The site on the plasmid stabilization protein ParE poses a problem of mixed chemistry. Its largely helical surface sets acidic and basic side chains right beside hydrocarbon and aromatic ones, so a binder must cover the greasy patches without stranding the neighbouring charges. The binder here is a nanobody, numbered sequentially along its chain rather than by an antibody scheme.

Target sequence: MRRLEIARKARRDIDHLLWESQKLHGPRAAERYQRLISVAFSDLRSDPACPTSRPGEIGDLRLYALRVPARRLKGADRVSAPPHVVAYRFDDDRVMILRLLHEAMDLPDHLRLAASAEDGEA

Starting nanobody: QVQLQESGGGLVQAGGSLRLSCAASGTTDDILVMGWYRQAPGKEREFVATIYEGGNTYYADSVKGRFTISRDNAKNTVYLQMNSLKPEDTAVYYCAVNLLLSPDGKYWGQGTQVTVSS

Predicted complex (target, then binder):
């Protein structure tokens, strides 16, 4: 498995997302969403070029929707219709998580910023 | 593995104050969320407060305005300042932490007793 690296902006995205989930749906919902994110990151470490991810439109960025791993979480772990997408890159050694973005955001602007920040922070 | 050491519990009269502390050790992983839960006799464990790595907080309605959660990220320590204590705050208080990269990574302390006498 490749190493997992999480950019500072991605950490902030996760922090904010989980805090909002807790406000809206309580601490158990936030814990389920955290589990979903961890499963998504494990998927990308195992196969970052998997058919269920897709190329971003900027550079070598790729996108992985949380709905993909959500299909495997059932019962007490279920997360209904998660709207977030993981923006990432990878090479032979590592997977670099750049952002977690809501699918309703203007992705081209956010992805352009993520690409620039990764170059400076990688 | 994560180890949690709680302190600061005790006996206090209604209207008084206590400050709880919980230091986390035994991990190289970033601690995403730190928080406090409590369990009164005969009741289920209930949420009290959480604080995220970036400083955002969330409180149960029953403690909002009276309790303040804070954290020192350099020491991996979370605090709960409890003011205007009431007898219904009597419980064992548990520290809890979540690690960013551990799907089942909620870890619990042993608990500290808080007793508020009327």
């Amino acid at each position: 498995m490749r190493r997992l690296e999480i950019a500072r902006k991605a950490r902030r995205d996760i922090d904010h997302l989980l805090w909002e989930s807790q406000k809206l749906h309580g601490p158990r919902a936030a814990e389920r969403y955290q589990r979903l994110i961890s499963v998504a990151f494990s998927d990308l470490r195992s196969d970052p070029a998997c058919p269920t991810s897709r190329p971003g439109e900027i550079g070598d960025l790729r996108l992985y929707a949380l709905r993909v791993p959500a299909r495997r979480l059932k019962g007490a772990d279920r997360v209904s219709a998660p709207p977030h997408v993981v923006a990432y890159r990878f090479d032979d050694d590592r997977v670099m998580i750049l952002r977690l973005l809501h699918e309703a955001m203007d992705l081209p602007d956010h992805l352009r910023l993520a690409a620039s920040a990764e170059d400076g922070e990688a | 593995q994560v180890q949690l050491q709680e302190s600061g519990g005790g006996l206090v009269q209604a209207g008084g104050s206590l400050r709880l502390s919980c230091a986390a050790s035994g991990t190289t992983d970033d601690i995403l969320v730190m928080g406090w839960y409590r369990q009164a006799p005969g009741k289920e464990r209930e949420f009290v407060a959480t604080i995220y790595e970036g400083g955002n907080t969330y409180y149960a309605d029953s403690v909002k305005g009276r309790f303040t959660i804070s954290r020192d990220n350099a020491k991996n320590t979370v605090y709960l300042q409890m003011n205007s204590l009431k007898p219904e705050d009597t419980a064992v208080y548990y520290c809890a932490v979540n690690l960013l990269l551990s799907p089942d990574g909620k870890y619990w302390g042993q608990g500290t007793q808080v007793t508020v006498s009327s």

All structures and effects described here are computed predictions, and real binding may differ. Each variant is built on and compared with the parent, meaning the best design up to that point.

## Asparagine at 52

The first variant has asparagine in place of Tyr52 in CDR2. The tyrosine lies against the target's Asp15, Leu18 and Trp19, and hydrogen-bonds to Gln22 and the Leu18 backbone. When this substitution is applied, contact with the target is predicted to weaken sharply. No reliable binding arrangement emerges, perhaps because a small amide cannot replace the ring's broad surface.

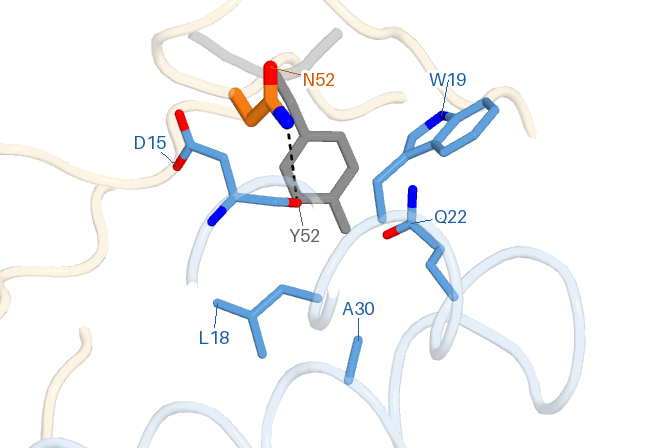
Asparagine in place of Tyr52, with the old side chain gray, the new one orange, and the target's Asp15, Leu18, Trp19 and Gln22 blue. Each close-up shows one of several predicted models, with close polar atoms joined by dashes; only those that persist from model to model count as bonds in the text.

## Asparagine at 32

In CDR1, asparagine goes in place of Leu32, which rests on the target's Ile14, Leu18 and Gln34. Binding-wise, the variant is predicted to be improved, and it becomes the parent. Asn32 gives up the hydrophobic contacts but hydrogen-bonds to Gln34, while the binder's Pro103 gains a backbone bond to the target's Arg35. Pairing amide with amide may suit this spot better.

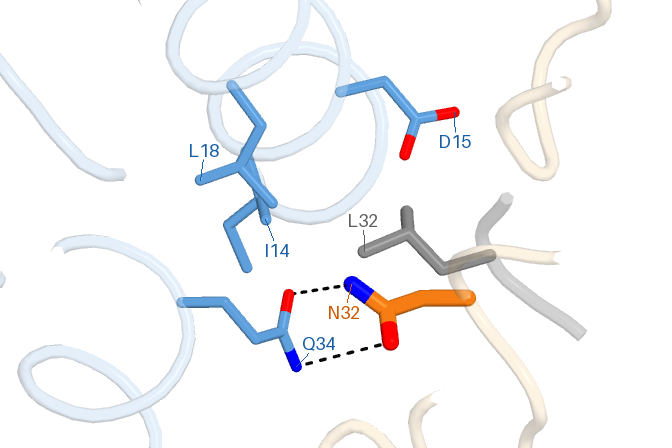
Asparagine in place of Leu32, near the target's Ile14, Leu18 and Gln34.

## Aspartate at 98

CDR3 receives aspartate in place of Asn98, a neighbour of the target's Gln34. Should this be adopted, the target is expected to be held about equally tightly, so the parent stays. Aspartate makes the same contact, suggesting that shape matters more here than charge.

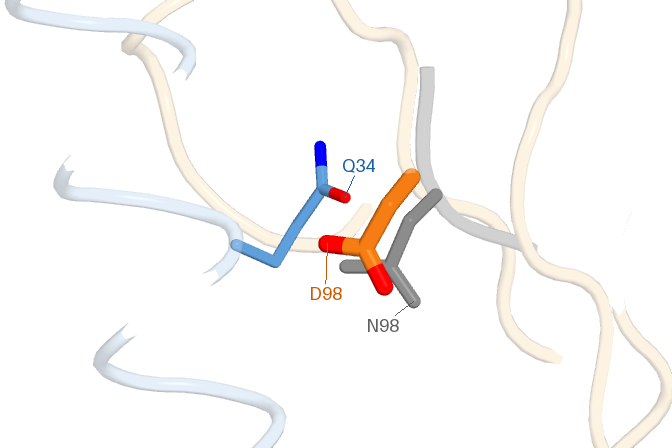
Aspartate in place of Asn98, beside the target's Gln34.

## Glutamine at 103

This variant has glutamine in place of Pro103, a CDR3 residue that touches the target's Ser38 and bonds to Arg35 through its backbone. With glutamine, modelled contact should persist essentially unchanged, and proline is kept. The new residue reaches Val39 as well as Ser38 but loses the Arg35 bond, possibly an even trade.

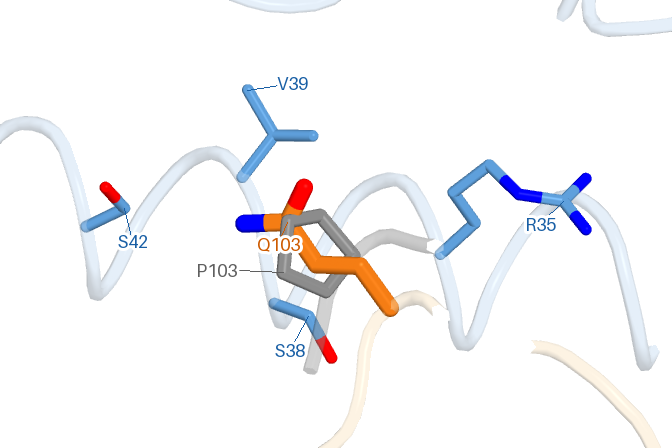
Glutamine in place of Pro103, with the target's Arg35, Ser38 and Val39.

## Threonine at 103

Threonine in place of Pro103 alters the same link to the target's Arg35 and Ser38. Predicted binding is about the same, and the parent stands. Threonine keeps both contacts and adds Val39, so the proline ring seems dispensable and the extra contact of little value.

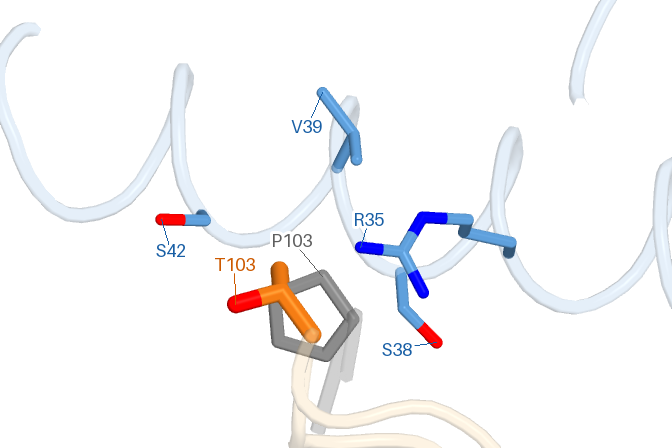
Threonine in place of Pro103, with the target's Arg35, Ser38 and Val39.

## Tyrosine at 53, leucine at 54

CDR2 takes tyrosine in place of Glu53 and leucine in place of Gly54. The glutamate forms a salt bridge with the target's Arg11 but sits near the like-charged Asp15, to which the glycine backbone bonds. With both adopted, the target is expected to be held more tightly, and this becomes the parent.

Tyr53 lies on Arg11, Leu54 covers Arg11, Arg12 and Asp15, and both backbones bond to Asp15, which the binder's Tyr52 no longer touches. Relieving repulsion and covering the arginines' hydrocarbon stems probably outweigh the lost salt bridge, though the two substitutions cannot be credited separately.

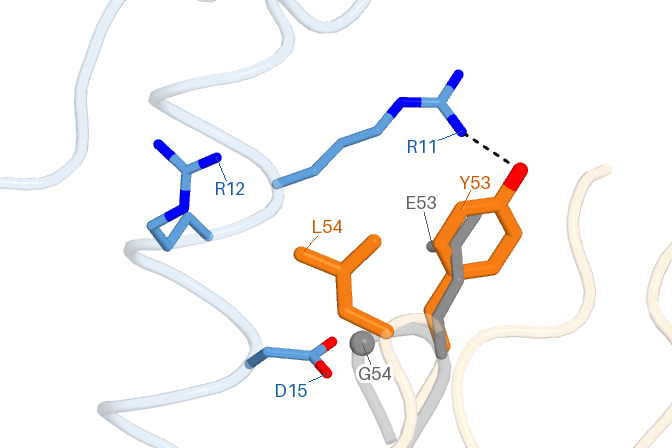
Tyrosine in place of Glu53 and leucine in place of Gly54, by the target's Arg11, Arg12 and Asp15.

## Aspartate at 54

Here aspartate goes in place of Leu54, which spans the target's Arg11, Arg12 and Asp15. When this is applied, computed contact should weaken, so leucine stays. Asp54 keeps the backbone bond but loses both arginines and puts a negative charge beside Asp15. Either cost could explain the decline.

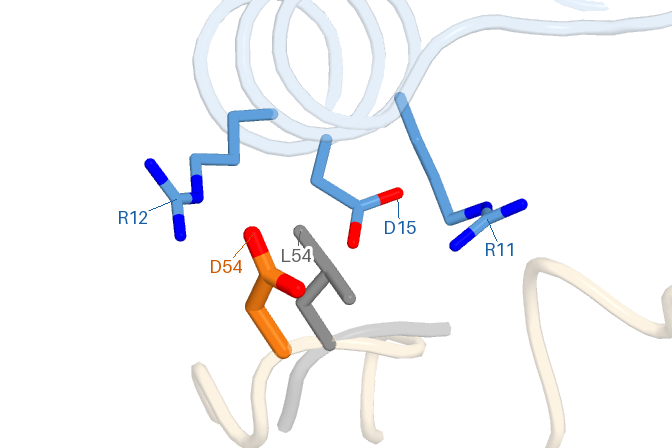
Aspartate in place of Leu54, by the target's Arg11, Arg12 and Asp15.

## Phenylalanine at 50, threonine at 52

This variant combines phenylalanine in place of Thr50 with threonine in place of Tyr52. Both old CDR2 residues hydrogen-bond to the target's Gln22, and the tyrosine also engages Leu18 and Trp19. Binding-wise, the variant is predicted to be roughly unchanged, and it is not retained. Phe50 settles against Trp19 and Gln22, Thr52 bonds to Asp15, and CDR3 gains two backbone bonds. The new ring may make up for the one removed.

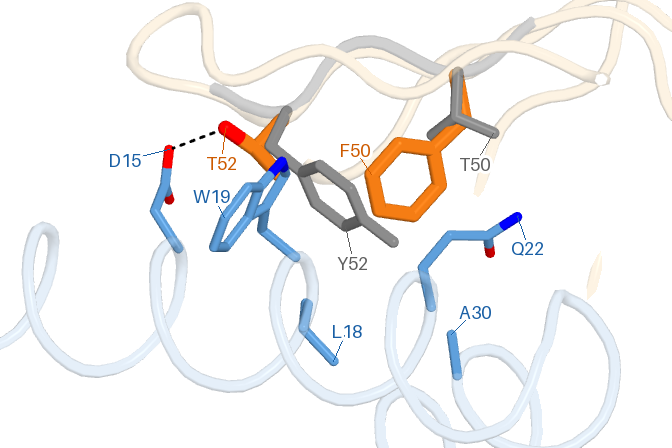
Phenylalanine in place of Thr50 and threonine in place of Tyr52, with the target's Asp15, Leu18, Trp19 and Gln22.

## Asparagine at 53, arginine at 54

Asparagine in place of Tyr53 comes with arginine in place of Leu54, altering the pair that covers the target's Arg11, Arg12 and Asp15. Should these be adopted, the predicted hold is weaker, so the parent remains. The backbone bonds to Asp15 survive, but neither residue touches Arg11, and Arg54 approaches the like-charged Arg12. Lost packing and repulsion may both contribute.

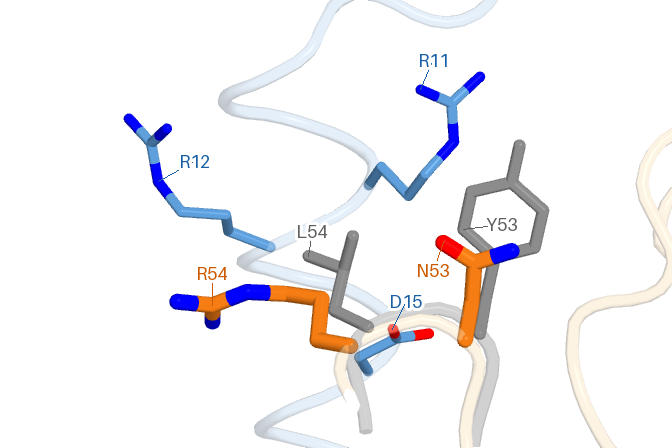
Asparagine in place of Tyr53 and arginine in place of Leu54, by the target's Arg11, Arg12 and Asp15.

## Threonine at 33, alanine at 106

This variant has threonine in place of Val33 in CDR1 and alanine in place of Lys106 in CDR3. The valine only grazes the target's Leu18 and Gln34, while the lysine forms a salt bridge with Glu31. With both applied, modelled contact should stay much as it is, and neither is kept. Thr33 hydrogen-bonds to Gln34, and the Ala106 backbone to Glu31. Either these bonds offset the salt bridge or it contributes little.

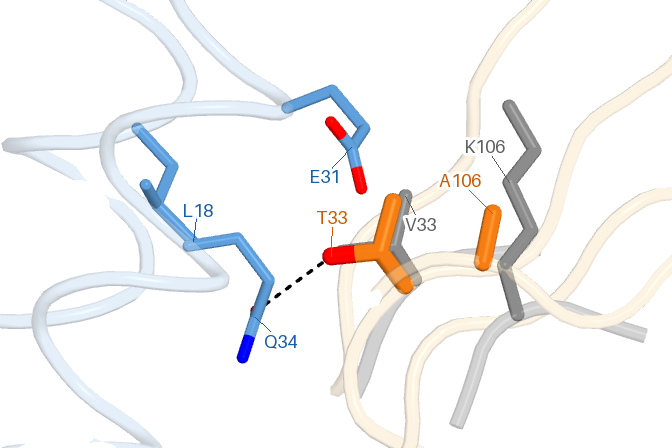
Threonine in place of Val33 and alanine in place of Lys106, with the target's Leu18, Glu31 and Gln34.

## Leucine at 52

Leucine in place of Tyr52 removes the ring that lies on the target's Leu18 and Trp19 and bonds to Gln22. Computed binding is about unchanged, and tyrosine stays. Leucine fits against Asp15, Leu18 and Trp19 without hydrogen bonds, suggesting that nonpolar packing can do much of the work here.

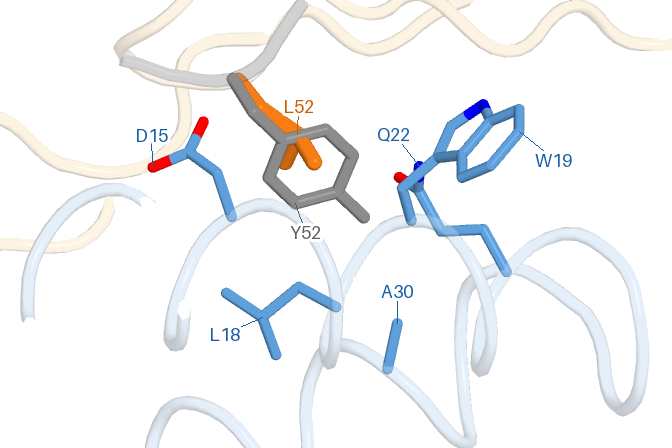
Leucine in place of Tyr52, with the target's Asp15, Leu18, Trp19 and Gln22.

## Arginine at 52

Arginine in place of Tyr52 changes the same contacts with the target's Leu18, Trp19 and Gln22. Should it be adopted, the target is expected to be held far more weakly, and the parent is kept. No trustworthy complex is predicted. A charged group is probably hard to accommodate against leucine and tryptophan, even with Asp15 nearby.

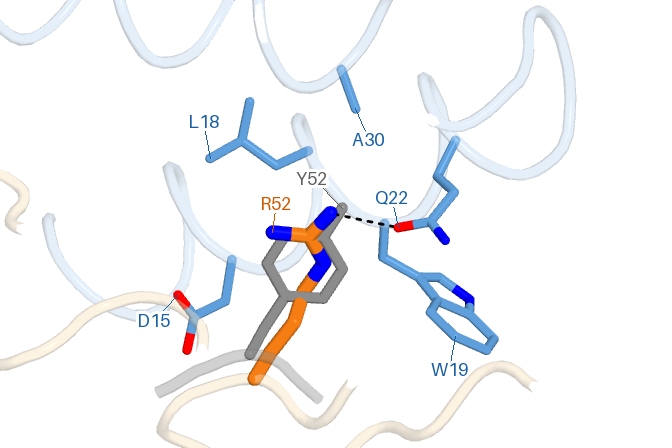
Arginine in place of Tyr52, with the target's Asp15, Leu18, Trp19 and Gln22.

## Isoleucine at 103

Next comes isoleucine in place of Pro103, which in this parent touches the target's Ser38 and Val39. When it is applied, predicted contact should hold roughly steady, so proline remains. Isoleucine keeps both neighbours and makes a backbone bond to Arg35. The position appears indifferent to polarity.

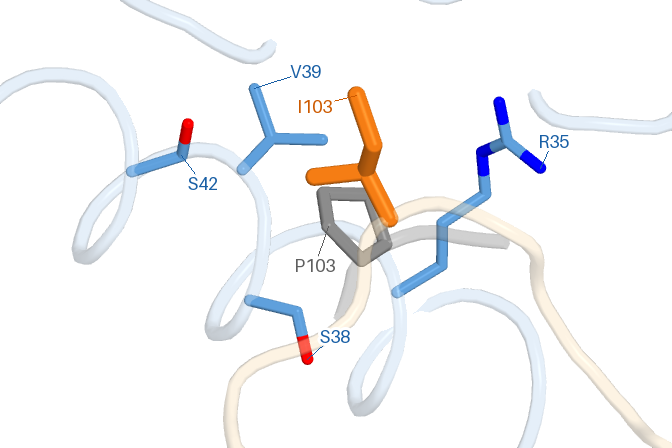
Isoleucine in place of Pro103, with the target's Arg35, Ser38 and Val39.

## Threonine at 32, glycine at 54

Threonine in place of Asn32 is paired with glycine in place of Leu54. The asparagine hydrogen-bonds to the target's Gln34, and the leucine covers Arg11, Arg12 and Asp15. Binding-wise, the variant is predicted to be impaired, and it is set aside. Thr32 touches Gln34 without bonding, Gly54 retains only its backbone bond to Asp15, and the binder's Tyr53 loses its own. Either substitution could be responsible.

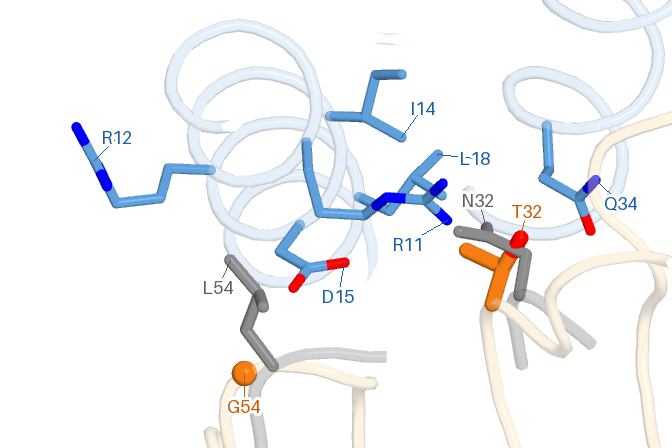
Threonine in place of Asn32 and glycine in place of Leu54, with the target's Arg11, Arg12, Asp15 and Gln34.

## Phenylalanine at 52, serine at 54

This variant has phenylalanine in place of Tyr52 and serine in place of Leu54. The tyrosine engages the target's Leu18, Trp19 and Gln22, and the leucine Arg11, Arg12 and Asp15. With both adopted, the modelled hold is far weaker, and the parent stands. Phe52 still packs but cannot hydrogen-bond, while Ser54 bonds to Asp15 and leaves the arginines. Since leucine at 52 manages without hydrogen bonds, the missing hydroxyl alone is an incomplete explanation, and the two losses may compound.

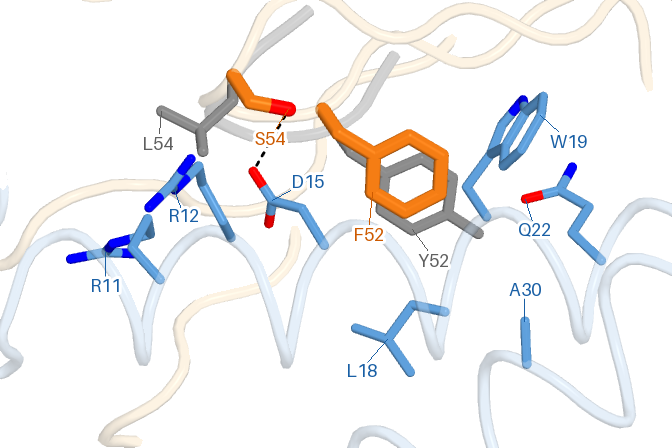
Phenylalanine in place of Tyr52 and serine in place of Leu54, with the target's Arg11, Arg12, Asp15, Leu18, Trp19 and Gln22.

## Serine at 52

Serine goes in place of Tyr52, the partner of the target's Leu18, Trp19 and Gln22. When this is applied, contact is predicted to weaken, so tyrosine stays. Serine makes only a hydrogen bond to Asp15, and the binder's Thr50, Thr57 and Tyr58 each lose a contact. It is probably too small to fill the space.

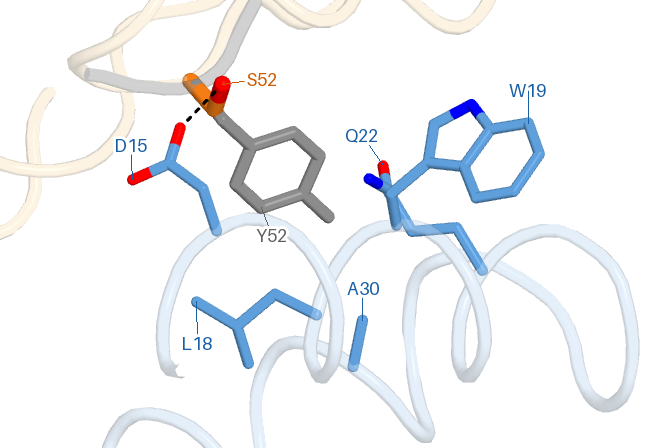
Serine in place of Tyr52, with the target's Asp15, Leu18, Trp19 and Gln22.

## Lysine at 52

Lysine in place of Tyr52 again alters the residue facing the target's Leu18, Trp19 and Gln22. Predicted binding is severely impaired, and the parent is retained. Lysine touches Asp15 and Leu18 and bonds to Gln22, but misses Trp19. As with arginine, a charge in this partly nonpolar spot is the likely cost.

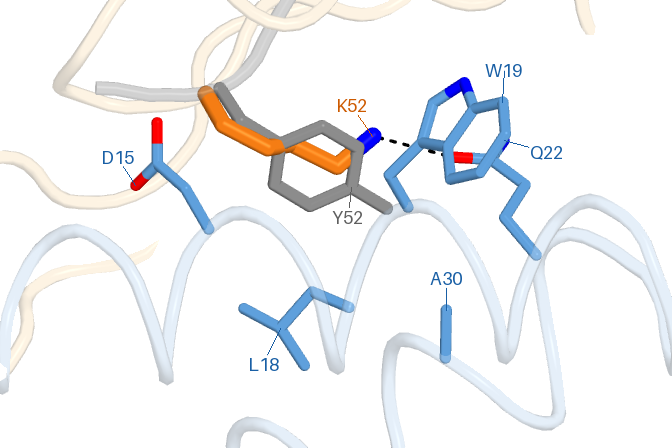
Lysine in place of Tyr52, with the target's Asp15, Leu18, Trp19 and Gln22.

## Tyrosine at 100

CDR3 takes tyrosine in place of Leu100, which contacts the target's Ile6 and Phe41 and bonds to Ser38 through its backbone. Should it be adopted, the target is expected to be held more tightly, and this variant becomes the parent. Tyr100 keeps those contacts and adds Arg11 and Ile14. The binder's Asn98 gains a hydrogen bond to the target's Gln34, and its Leu99 gains backbone bonds to Gln34 and Ser38. The larger ring probably fills the hydrophobic patch better and steadies the loop.

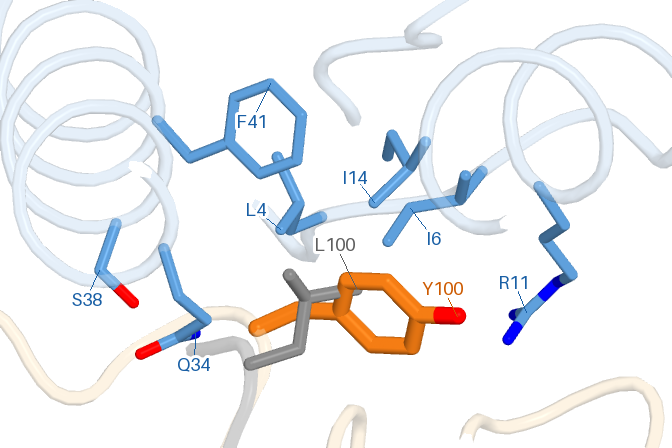
Tyrosine in place of Leu100, with the target's Ile6, Arg11, Ile14, Ser38 and Phe41.

## Leucine at 33

This variant has leucine in place of Val33, which makes only slight contact with the target's Leu18 and Gln34. When it is applied, computed contact should weaken, so valine stays. Leu33 rests on Gln34, and the binder gains hydrogen bonds to the target's Arg11 and Asp15 while losing the one from Leu99 to Ser38. These contacts do not readily explain the decline.

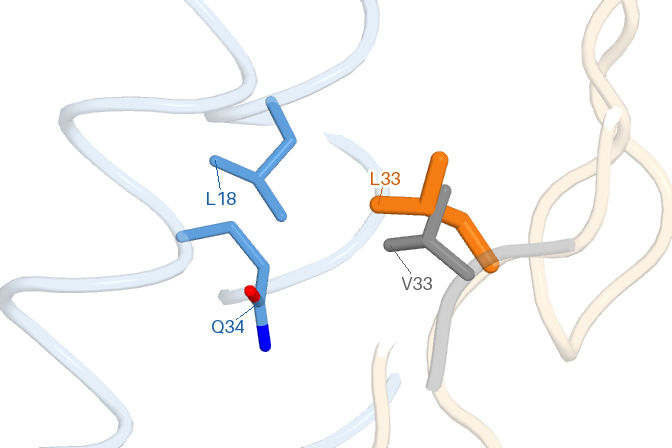
Leucine in place of Val33, near the target's Leu18 and Gln34.

## What the target asks of a binder

The best design carries Asn32, Tyr53, Leu54 and Tyr100. It is predicted to bind far better than the starting nanobody, with a confidently modelled interface.

Final nanobody: QVQLQESGGGLVQAGGSLRLSCAASGTTDDINVMGWYRQAPGKEREFVATIYYLGNTYYADSVKGRFTISRDNAKNTVYLQMNSLKPEDTAVYYCAVNLYLSPDGKYWGQGTQVTVSS

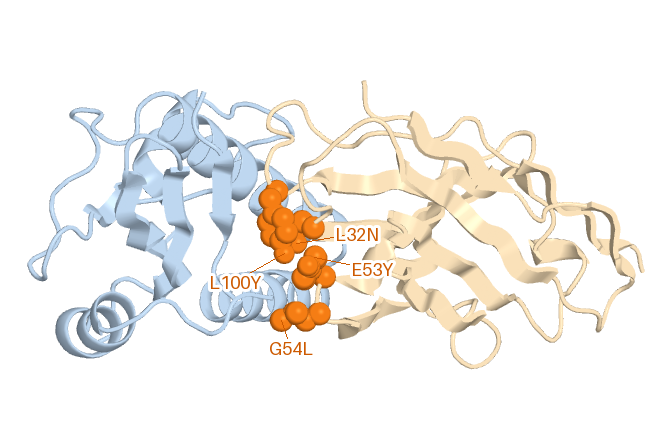
The final complex, with the target pale blue, the binder pale orange and the side chains that differ from the start as orange spheres.

The predictions favor uncharged bulk in two regions. In CDR2, position 52 needs a sizeable side chain against the target's Leu18 and Trp19, with tyrosine or leucine serving, while Tyr53 and Leu54 cover the target's Arg11 and Arg12 and bond to Asp15 through their backbones. In CDR3, an aromatic ring at 100 suits the target's Ile6, Ile14 and Phe41, with the binder's Leu101 alongside on the target's Leu4 and Phe41.

Around the target's Gln34, the predictions favor modest side chains. Asparagine is preferred to leucine at 32, although it shows no direct contact in the final model, and valine is preferred to leucine at 33. The binder's Asp30 and Lys106 keep salt bridges to the target's Arg11 and Glu31, while positions 98 and 103 tolerate the alternatives tried.

The predictions disfavor positive charge at 52, and also a small polar residue there unless something else covers the target's Trp19. At 54, every variant that swaps leucine for a charged or tiny residue fares worse, though only aspartate is tested alone. With the target's Arg12 and Asp15 so close together, a charge of either sign there risks meeting its like.